Q: How can an antibody grip a site where charged side chains of both signs surround exposed strand backbone and small hydrophobic patches? The target is the nitrite reductase small subunit from Corynebacterium.

Target sequence: MTVTTATRTFTVCRAEELEENLGAGVLLPDGTQIALFRVPTGEPDRAGRMPDSTVFAVSNIDPYSGAAVISRGIVGEVDGEPTVASPLLKQRFSLSDGHSLEDADHRLAVYPVETSGGRILVRC

Starting Fv: VH: EVQLVQSGAEVKKPGASVKVSCKASGYTLTQRMKHWVRQAPGQGLEWIGGISPGLGSTYYRRKFQGRVTMTADTSTSTVYMELSSLRSEDTAVYYCAREGGINSGVEGAIAYWGQGTLVTVSS VL: DVQVTQSPSSLSASVGDRVTITCRSSQSIVDEDGFSFLSWYLHKPGKAPQLLIYDITKRASGVPDRFSGSGSGTDFTLTISSLQPEDFATYYCLQDYDNIWTFGQGTKVEIK

The predicted pose of the binder on its target:
């Protein structure tokens, strides 16, 4: 079986519909289930205004349990890196690359994501 | 803070190419499309194109298709615009720009501009 | 590519005047999901463009309420209810459709 990756970009939602640090579960048209997180990141500007937000798109499927629950996870930070903790077993994952902080054998899939034209776009 | 710092002014002859850089700081480069806009003397603003480094996409206004190439280097947080086969009418100030952030209340509009790079094309 | 036409290309006005600038796109800029993005900018020589209005009707932070935007489909309007001395500038609309962004050609507002 040969898999040819024909990646597609989907418009998921308006950026303003995402709340900071709260996950949103999304079912893409191809059946992929993702979790979106809008996390305040970056550095204060010269006027001291709060940083922009960064959007992360990861699999909603917890690789330890197989349950579609990551969107209900708790956002955190380890050494400046945004993380999410699964609500079931509390394993933590980097939102940037999906690696588990608990072991080398588990990973969340991470999806390219961009905010453009007031919309969240995801490629899978 | 979001900052966009561009490379310095260039003087080129007709038929040459120019490559302008734009170093971004204060955000993750792959999170936003980077736009390139120019203004020739006495003319209006003209959108050239954009690059979405996170999505791996480029978008060019048809007028520039075939002459413009936009690239990104995420390791240095820098995007580039290269314009080839230069003509005197390509003399302009070239800007890189980024849309506003979600927290700023201006998402969906260009809100951050580089300082501009003057490109002069003369014989 | 979507074409965007502003009118008028220039106008002369006095302080206190009501000014209306229109921007017409060659096709509807409302996408299949109902999203529509059009913004208005003020531009003075030697300075970066200043965002006035985004999302058709929303004023950017710090922009006086004499500036308002309206419109839908292909026709959009920027209104300055009472022109002030600092408002003499060139105004541009900018629209985004399918990740191709298009400026109008500009409207120069000059002191009479």
């Amino acid at each position: 079986m040969t898999v040819t990756t024909a990646t597609r970009t989907f418009t998921v939602c308006r950026a303003e519909e995402l709340e900071e640090n709260l996950g949103a579960g999304v079912l893409l048209p191809d059946g992929t289930q993702i979790a979106l997180f809008r996390v305040p990141t970056g550095e204060p500007d010269r006027a001291g205004r709060m940083p922009d937000s960064t959007v992360f798109a990861v699999s909603n499927i917890d690789p330890y349990s197989g349950a579609a629950v990551i969107s209900r996870g708790i956002v955190g930070e380890v050494d400046g890196e945004p993380t999410v903790a699964s609500p079931l077993l509390k394993q933590r994952f980097s939102l940037s690359d999906g690696h588990s902080l608990e072991d080398a054998d588990h990973r969340l899939a991470v999806y390219p994501v961009e905010t453009s034209g007031g919309r969240i776009l995801v490629r899978c | 803070e979001v900052q966009l710092v561009q490379s310095g002014a260039e003087v080129k002859k007709p038929g040459a190419s120019v490559k302008v850089s734009c170093k971004a700081s204060g955000y993750t480069l792959t999170q936003r499309m980077k736009h390139w806009v120019r203004q020739a003397p006495g003319q209006g603003l003209e959108w050239i194109g954009g690059i979405s480094p996170g999505l791996g996409s480029t978008y060019y206004r048809r007028k520039f298709q075939g002459r413009v190439t936009m690239t990104a280097d995420t390791s240095t947080s820098t995007v580039y615009m290269e314009l080839s086969s230069l003509r005197s009418e390509d003399t302009a100030v070239y800007y890189c720009a980024r849309e506003g952030g979600i927290n700023s209340g201006v998402e969906g509009a260009i809100a951050y501009w580089g300082q501009g790079t003057l490109v002069t094309v003369s014989s | 590519d979507v074409q965007v036409t502003q009118s008028p290309s220039s106008l002369s006005a006095s302080v206190g005047d009501r000014v209306t600038i229109t921007c017409r796109s060659s096709q509807s800029i409302v996408d299949e999901d109902g999203f529509s993005f059009l913004s208005w900018y003020l531009h003075k020589p030697g300075k970066a463009p200043q965002l006035l209005i985004y999302d058709i009707t929303k004023r950017a932070s710090g922009v006086p309420d004499r500036f308002s935007g309206s419109g839908s489909g292909t026709d959009f309007t920027l209104t300055i209810s009472s022109l002030q001395p600092e408002d003499f500038a060139t105004y541009y609309c900018l629209q985004d459709y399918d990740n191709i962004w298009t400026f109008g050609q500009g409207t120069k507002v000059e002191i009479k």

A: It needs to combine charge pairing, hydrogen bonds and packing. Nothing here is measured in a lab: structures and outcomes alike are computed predictions. H: and L: mark the binder's heavy and light chains, target residues have no prefix, and numbering runs sequentially along each chain. Each candidate is compared with the incumbent, the best design so far.

Q: H:Asn103 hydrogen-bonds to Glu20. What does H:N103E do?

A: The rank hardly changes, so the incumbent stays. Glutamate gives up that bond and lies against Asp52, where packing may offset the repulsion between like charges.

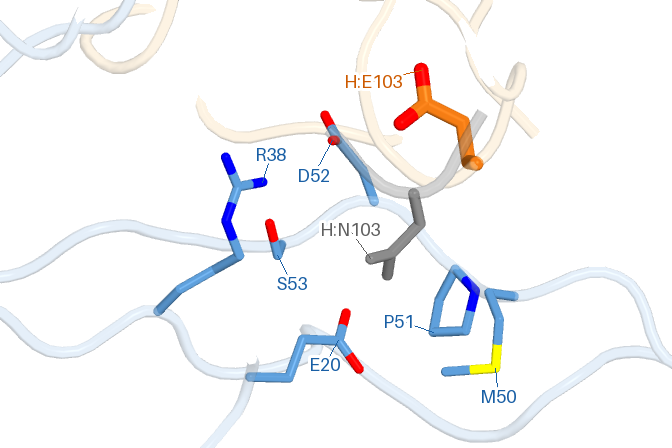
H:N103E near Glu20, Arg38 and Asp52, with the old side chain gray, the new one orange and target residues blue. Throughout, dashed lines are the polar contacts of just the one model drawn; the discussion ignores those that don't recur across predictions.

Q: And L:D55Q, where the aspartate forms a salt bridge with Arg14?

A: It is predicted to be tolerated, but is not kept. Glutamine finds no lasting contact, which suggests this bridge contributes little.

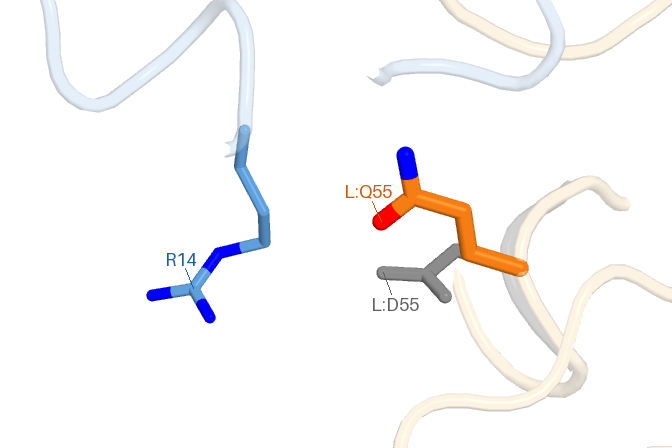
L:D55Q beside the target's Arg14.

Q: H:Ser52 hydrogen-bonds to Glu114. How does H:S52L fare?

A: It ranks higher and becomes the incumbent. Leucine rests against Glu114, while the backbones of H:Arg32 and H:Gly54 gain bonds to Glu114 and H:Met33 pairs with the Thr115 backbone. Some contacts go, including the H:Glu99 bond to Ser116. The larger side chain may seat the neighboring loops better along the strand.

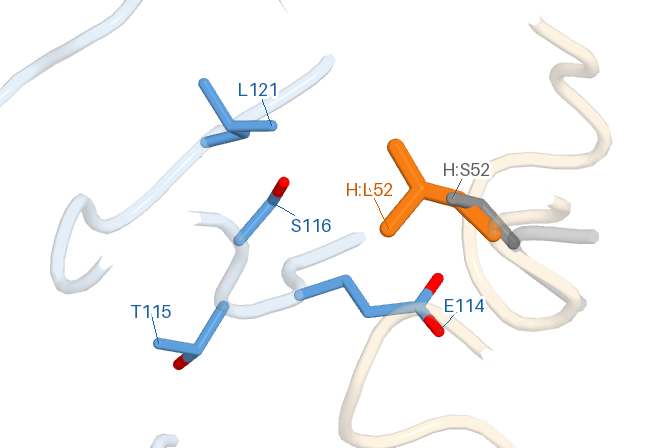
H:S52L with Glu114, Thr115, Ser116 and Leu121.

Q: L:Asp55 pairs with Arg14 but also sits near Glu16. What about L:D55E?

A: The predicted effect is neutral, and aspartate stays. The longer acid loses the bridge and remains near Glu16, again suggesting that the pairing is dispensable.

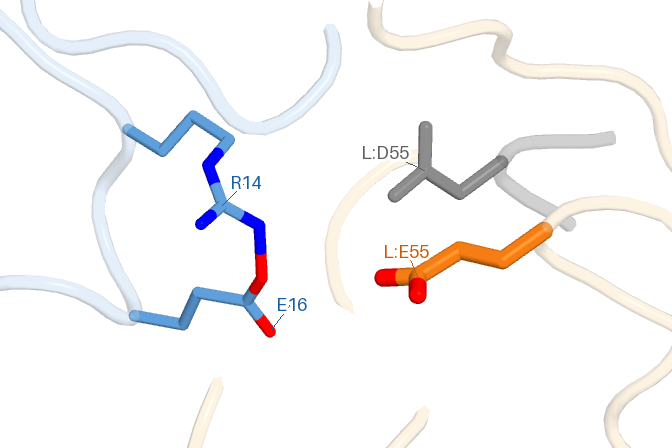
L:D55E with Arg14 and Glu16.

Q: L:Phe35 lies against Arg14. Does L:F35Y matter?

A: It ranks about level and is not adopted. Tyrosine keeps the contact, so the shared ring probably does the work. Elsewhere, H:Asn103 trades a bond to the Asp52 backbone for one to Ser53.

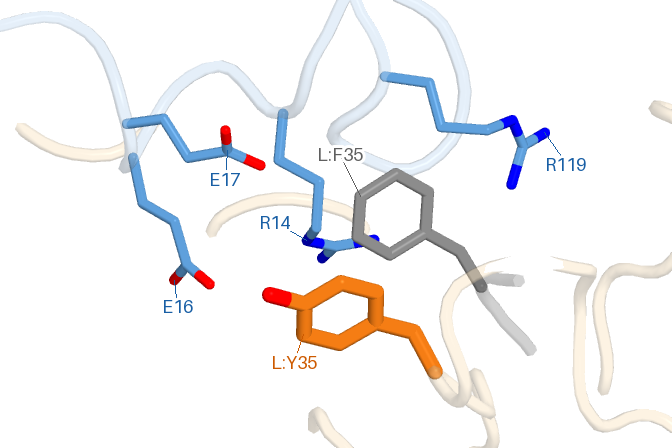
L:F35Y among Arg14, Glu16, Glu17 and Arg119.

Q: H:E107D shortens a side chain that touches Ala15 and Gly118. What follows?

A: The modelled interface is about as good, and the incumbent stands. Aspartate loses that packing and sits near the like-charged Glu16; the contacts do not explain why this costs so little.

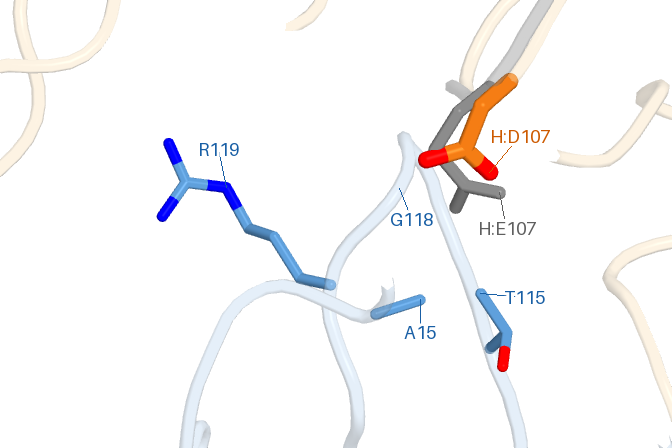
H:E107D with Ala15, Thr115, Gly118 and Arg119.

Q: What about H:R32Y + H:I102F + H:E107Y?

A: Beforehand, H:Arg32 forms a salt bridge with Asp52 and bonds to Glu114 through its backbone. H:Ile102 touches Ala15, Glu16 and Arg38, and H:Glu107 touches Ala15 and Gly118. The combination is computed to be favorable, and all three edits carry forward.

H:Tyr32 hydrogen-bonds to Asp52 and lies against it and Thr115. H:Phe102 spans Ala15, Leu18, Arg38, Ser53 and Val55, while H:Tyr107 covers Ala15 and Glu16. Aromatic rings plausibly cover this partly nonpolar surface better, though no single edit can take the credit.

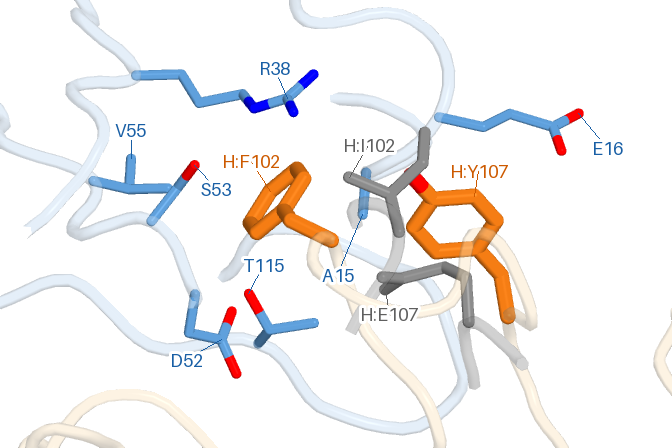
H:I102F + H:E107Y with target residues including Ala15, Glu16, Arg38 and Val55.

Q: H:Gly54 bonds to Glu114 through its backbone. What happens with H:G54H?

A: The candidate ranks lower, so glycine stays. Histidine keeps that bond, adds one to the Val113 backbone and touches Pro112 and Glu114. These gains do not explain the decline; perhaps the loop needs a backbone shape that glycine adopts more easily.

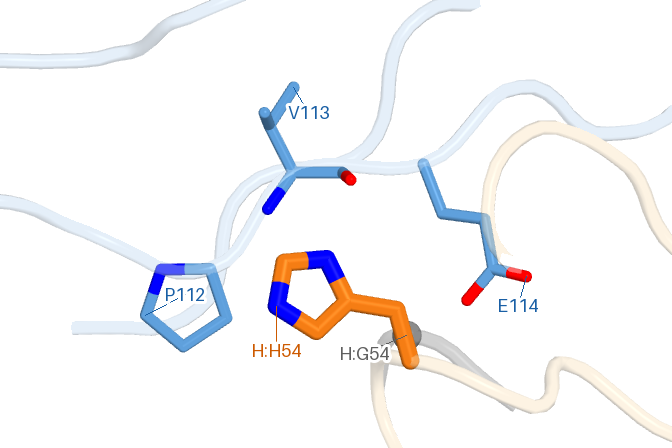
H:G54H beside Pro112, Val113 and Glu114.

Q: How does H:Y107R + L:D31F + L:D55Q compare?

A: In the incumbent, H:Tyr107 covers Ala15 and Glu16, L:Asp31 has no persistent partner, and L:Asp55 pairs with Arg14. The modelled interface deteriorates sharply, and the set is dropped. The binder takes a different pose, with H:Arg107 grazing Thr9, Glu114 and Leu121, L:Phe31 against Ala6 and Thr7, and L:Gln55 unengaged. L:D55Q alone is tolerated in the starting design, so suspicion falls on the other edits or the combined shift toward positive charge.

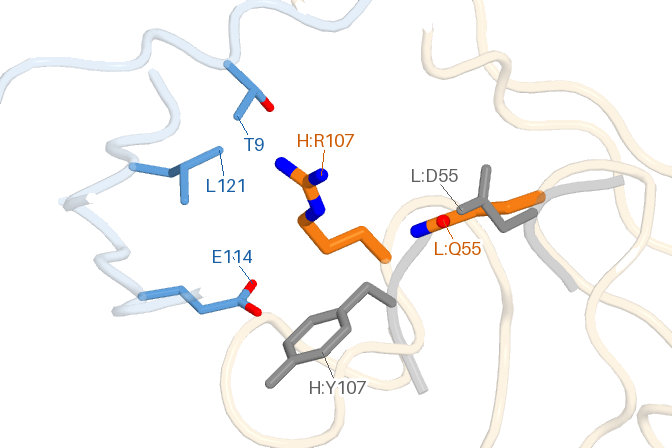
H:Y107R + L:D55Q, with the old binder laid onto the new pose and Thr9, Glu114 and Leu121 drawn.

Q: And H:L29F + H:S57A + L:F37L?

A: H:Leu29 only brushes Glu114, H:Ser57 has no regular contact, and L:Phe37 meets Arg14, Gly117, Gly118 and Arg119. The rank is essentially unchanged, and none is kept. H:Phe29 makes no stable contact, H:Ala57 skims Arg123, and L:Leu37 retains only Gly117. New contacts between H:Thr28 and Thr54 may compensate.

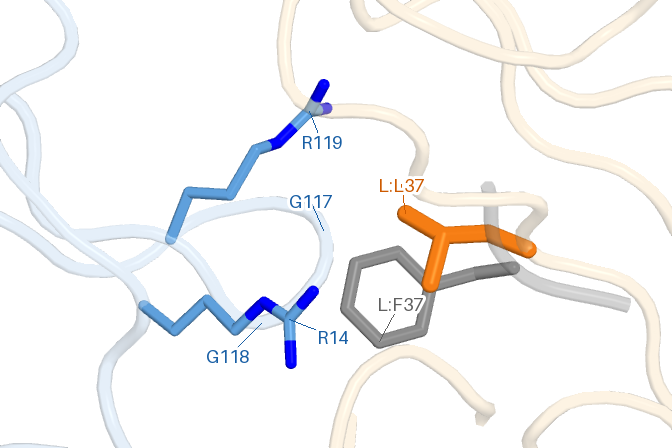
L:F37L with Arg14, Gly117, Gly118 and Arg119.

Q: What does H:Y107K + L:F35E + L:W101S do?

A: It replaces three aromatics: H:Tyr107 on Ala15 and Glu16, L:Phe35 on Arg14 and Arg119, and L:Trp101 on Gly117. This is predicted to be severely damaging, so the incumbent remains. H:Lys107 forms a salt bridge with Glu16 but lies near Arg14, L:Glu35 does the reverse, and L:Ser101 loses touch. Each new charge meets both attraction and repulsion, probably a poor exchange for ring packing, though the edits cannot be judged separately.

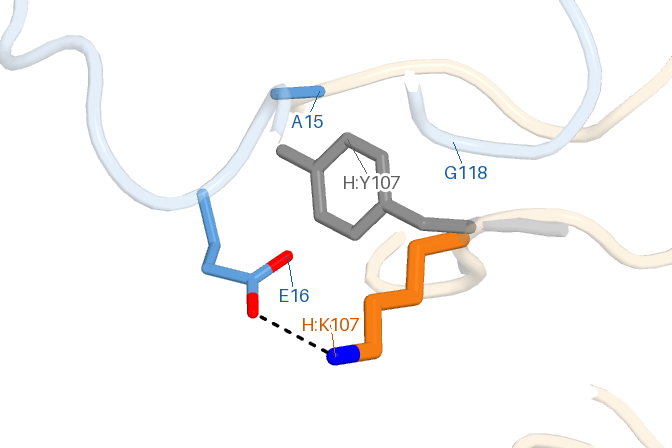
H:Y107K with Ala15, Glu16 and Gly118.

Q: H:Tyr32 bonds to Asp52 and rests against it and Thr115. What about H:Y32H?

A: The predicted effect is positive, making this the incumbent. Histidine keeps only the Thr115 contact, but the backbones of H:Gly26 and H:Phe102 now bond to Asp52, and H:Asn103 bonds to the Met50 backbone. L:Trp101 leaves Gly117. The smaller ring may let the Asp52 loop settle closer.

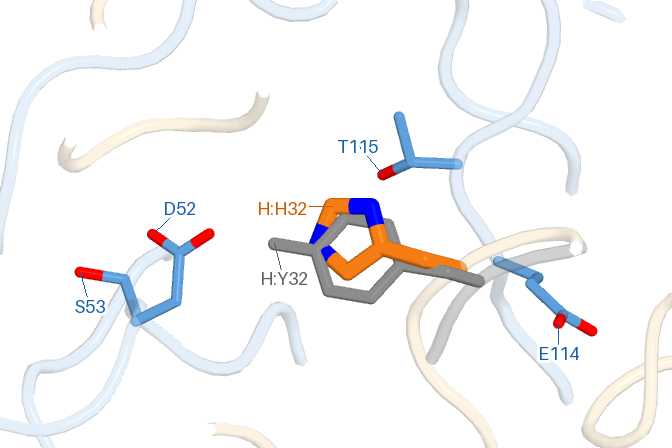
H:Y32H with Asp52, Ser53, Glu114 and Thr115.

Q: How does H:L29Y + H:L52M + H:E99Y fare?

A: H:Leu29 grazes Glu114 and H:Leu52 presses against it, while H:Glu99 touches Ser116 and bonds to the backbone of Gly117 and Gly118. The candidate ranks far lower and is discarded. H:Tyr29 has no firm contact, H:Met52 still meets Glu114, and H:Tyr99 lies on Ser116 and Gly117 without those bonds. H:Met33 also loses its pairing with Thr115. Lost backbone recognition is a plausible cause, but no edit is isolated.

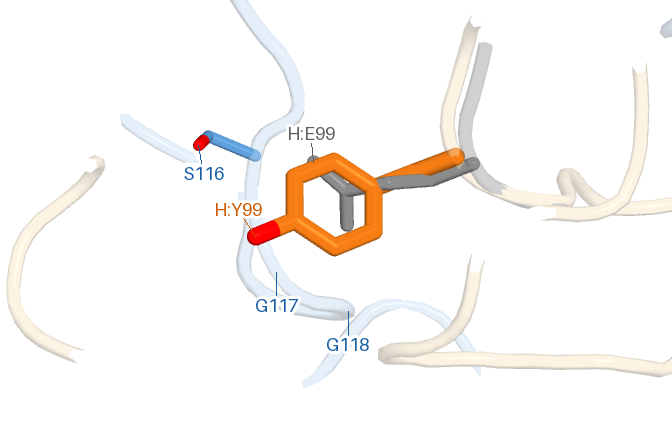
H:E99Y beside Ser116, Gly117 and Gly118.

Q: L:Asp31 now forms a salt bridge with Arg119. What does L:D31S change?

A: It is computed to be roughly neutral, and aspartate stays. Serine has no steady partner, but L:Asn99 gains a hydrogen bond to Arg119, which may make up the difference.

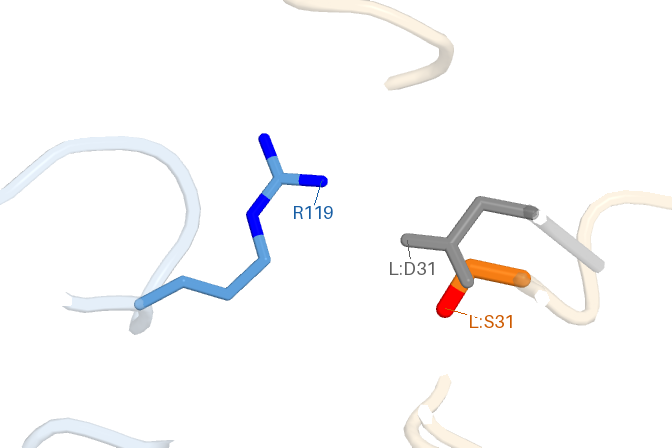
L:D31S beside the target's Arg119.

Q: Which design is best overall?

A: The one carrying H:R32H + H:S52L + H:I102F + H:E107Y, with the light chain unchanged. It ranks far higher than the start, and its interface is predicted with confidence.

Final Fv: VH: EVQLVQSGAEVKKPGASVKVSCKASGYTLTQHMKHWVRQAPGQGLEWIGGILPGLGSTYYRRKFQGRVTMTADTSTSTVYMELSSLRSEDTAVYYCAREGGFNSGVYGAIAYWGQGTLVTVSS VL: DVQVTQSPSSLSASVGDRVTITCRSSQSIVDEDGFSFLSWYLHKPGKAPQLLIYDITKRASGVPDRFSGSGSGTDFTLTISSLQPEDFATYYCLQDYDNIWTFGQGTKVEIK

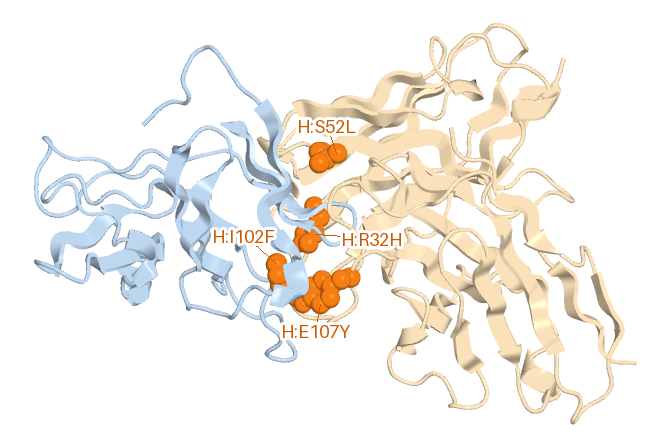
The final complex, with the target pale blue, the binder pale orange and side chains that differ from the start as orange spheres.

Q: So what does this target want from a binder?

A: The predictions favor backbone hydrogen bonds supported by packing. H:Gln31, H:Met33, H:Gly54 and H:Leu55 hold the strand around Glu114 and Thr115, and H:Glu99 bonds to the turn at Gly117 and Gly118. Single edits support leucine over serine at H:52, histidine over tyrosine at H:32, and glycine over histidine at H:54. Aromatics at H:102 and H:107 appear to suit the Ala15 patch, though that evidence comes from combined edits.

Salt bridges persist from H:Arg98 to Asp52 and from L:Asp96 to Arg119, but are untested, while those of L:Asp31 and L:Asp55 each look dispensable. The predictions disfavor combinations that replace H:Glu99 with a bulky ring, or that trade aromatic packing for charges beside Arg14 and Glu16.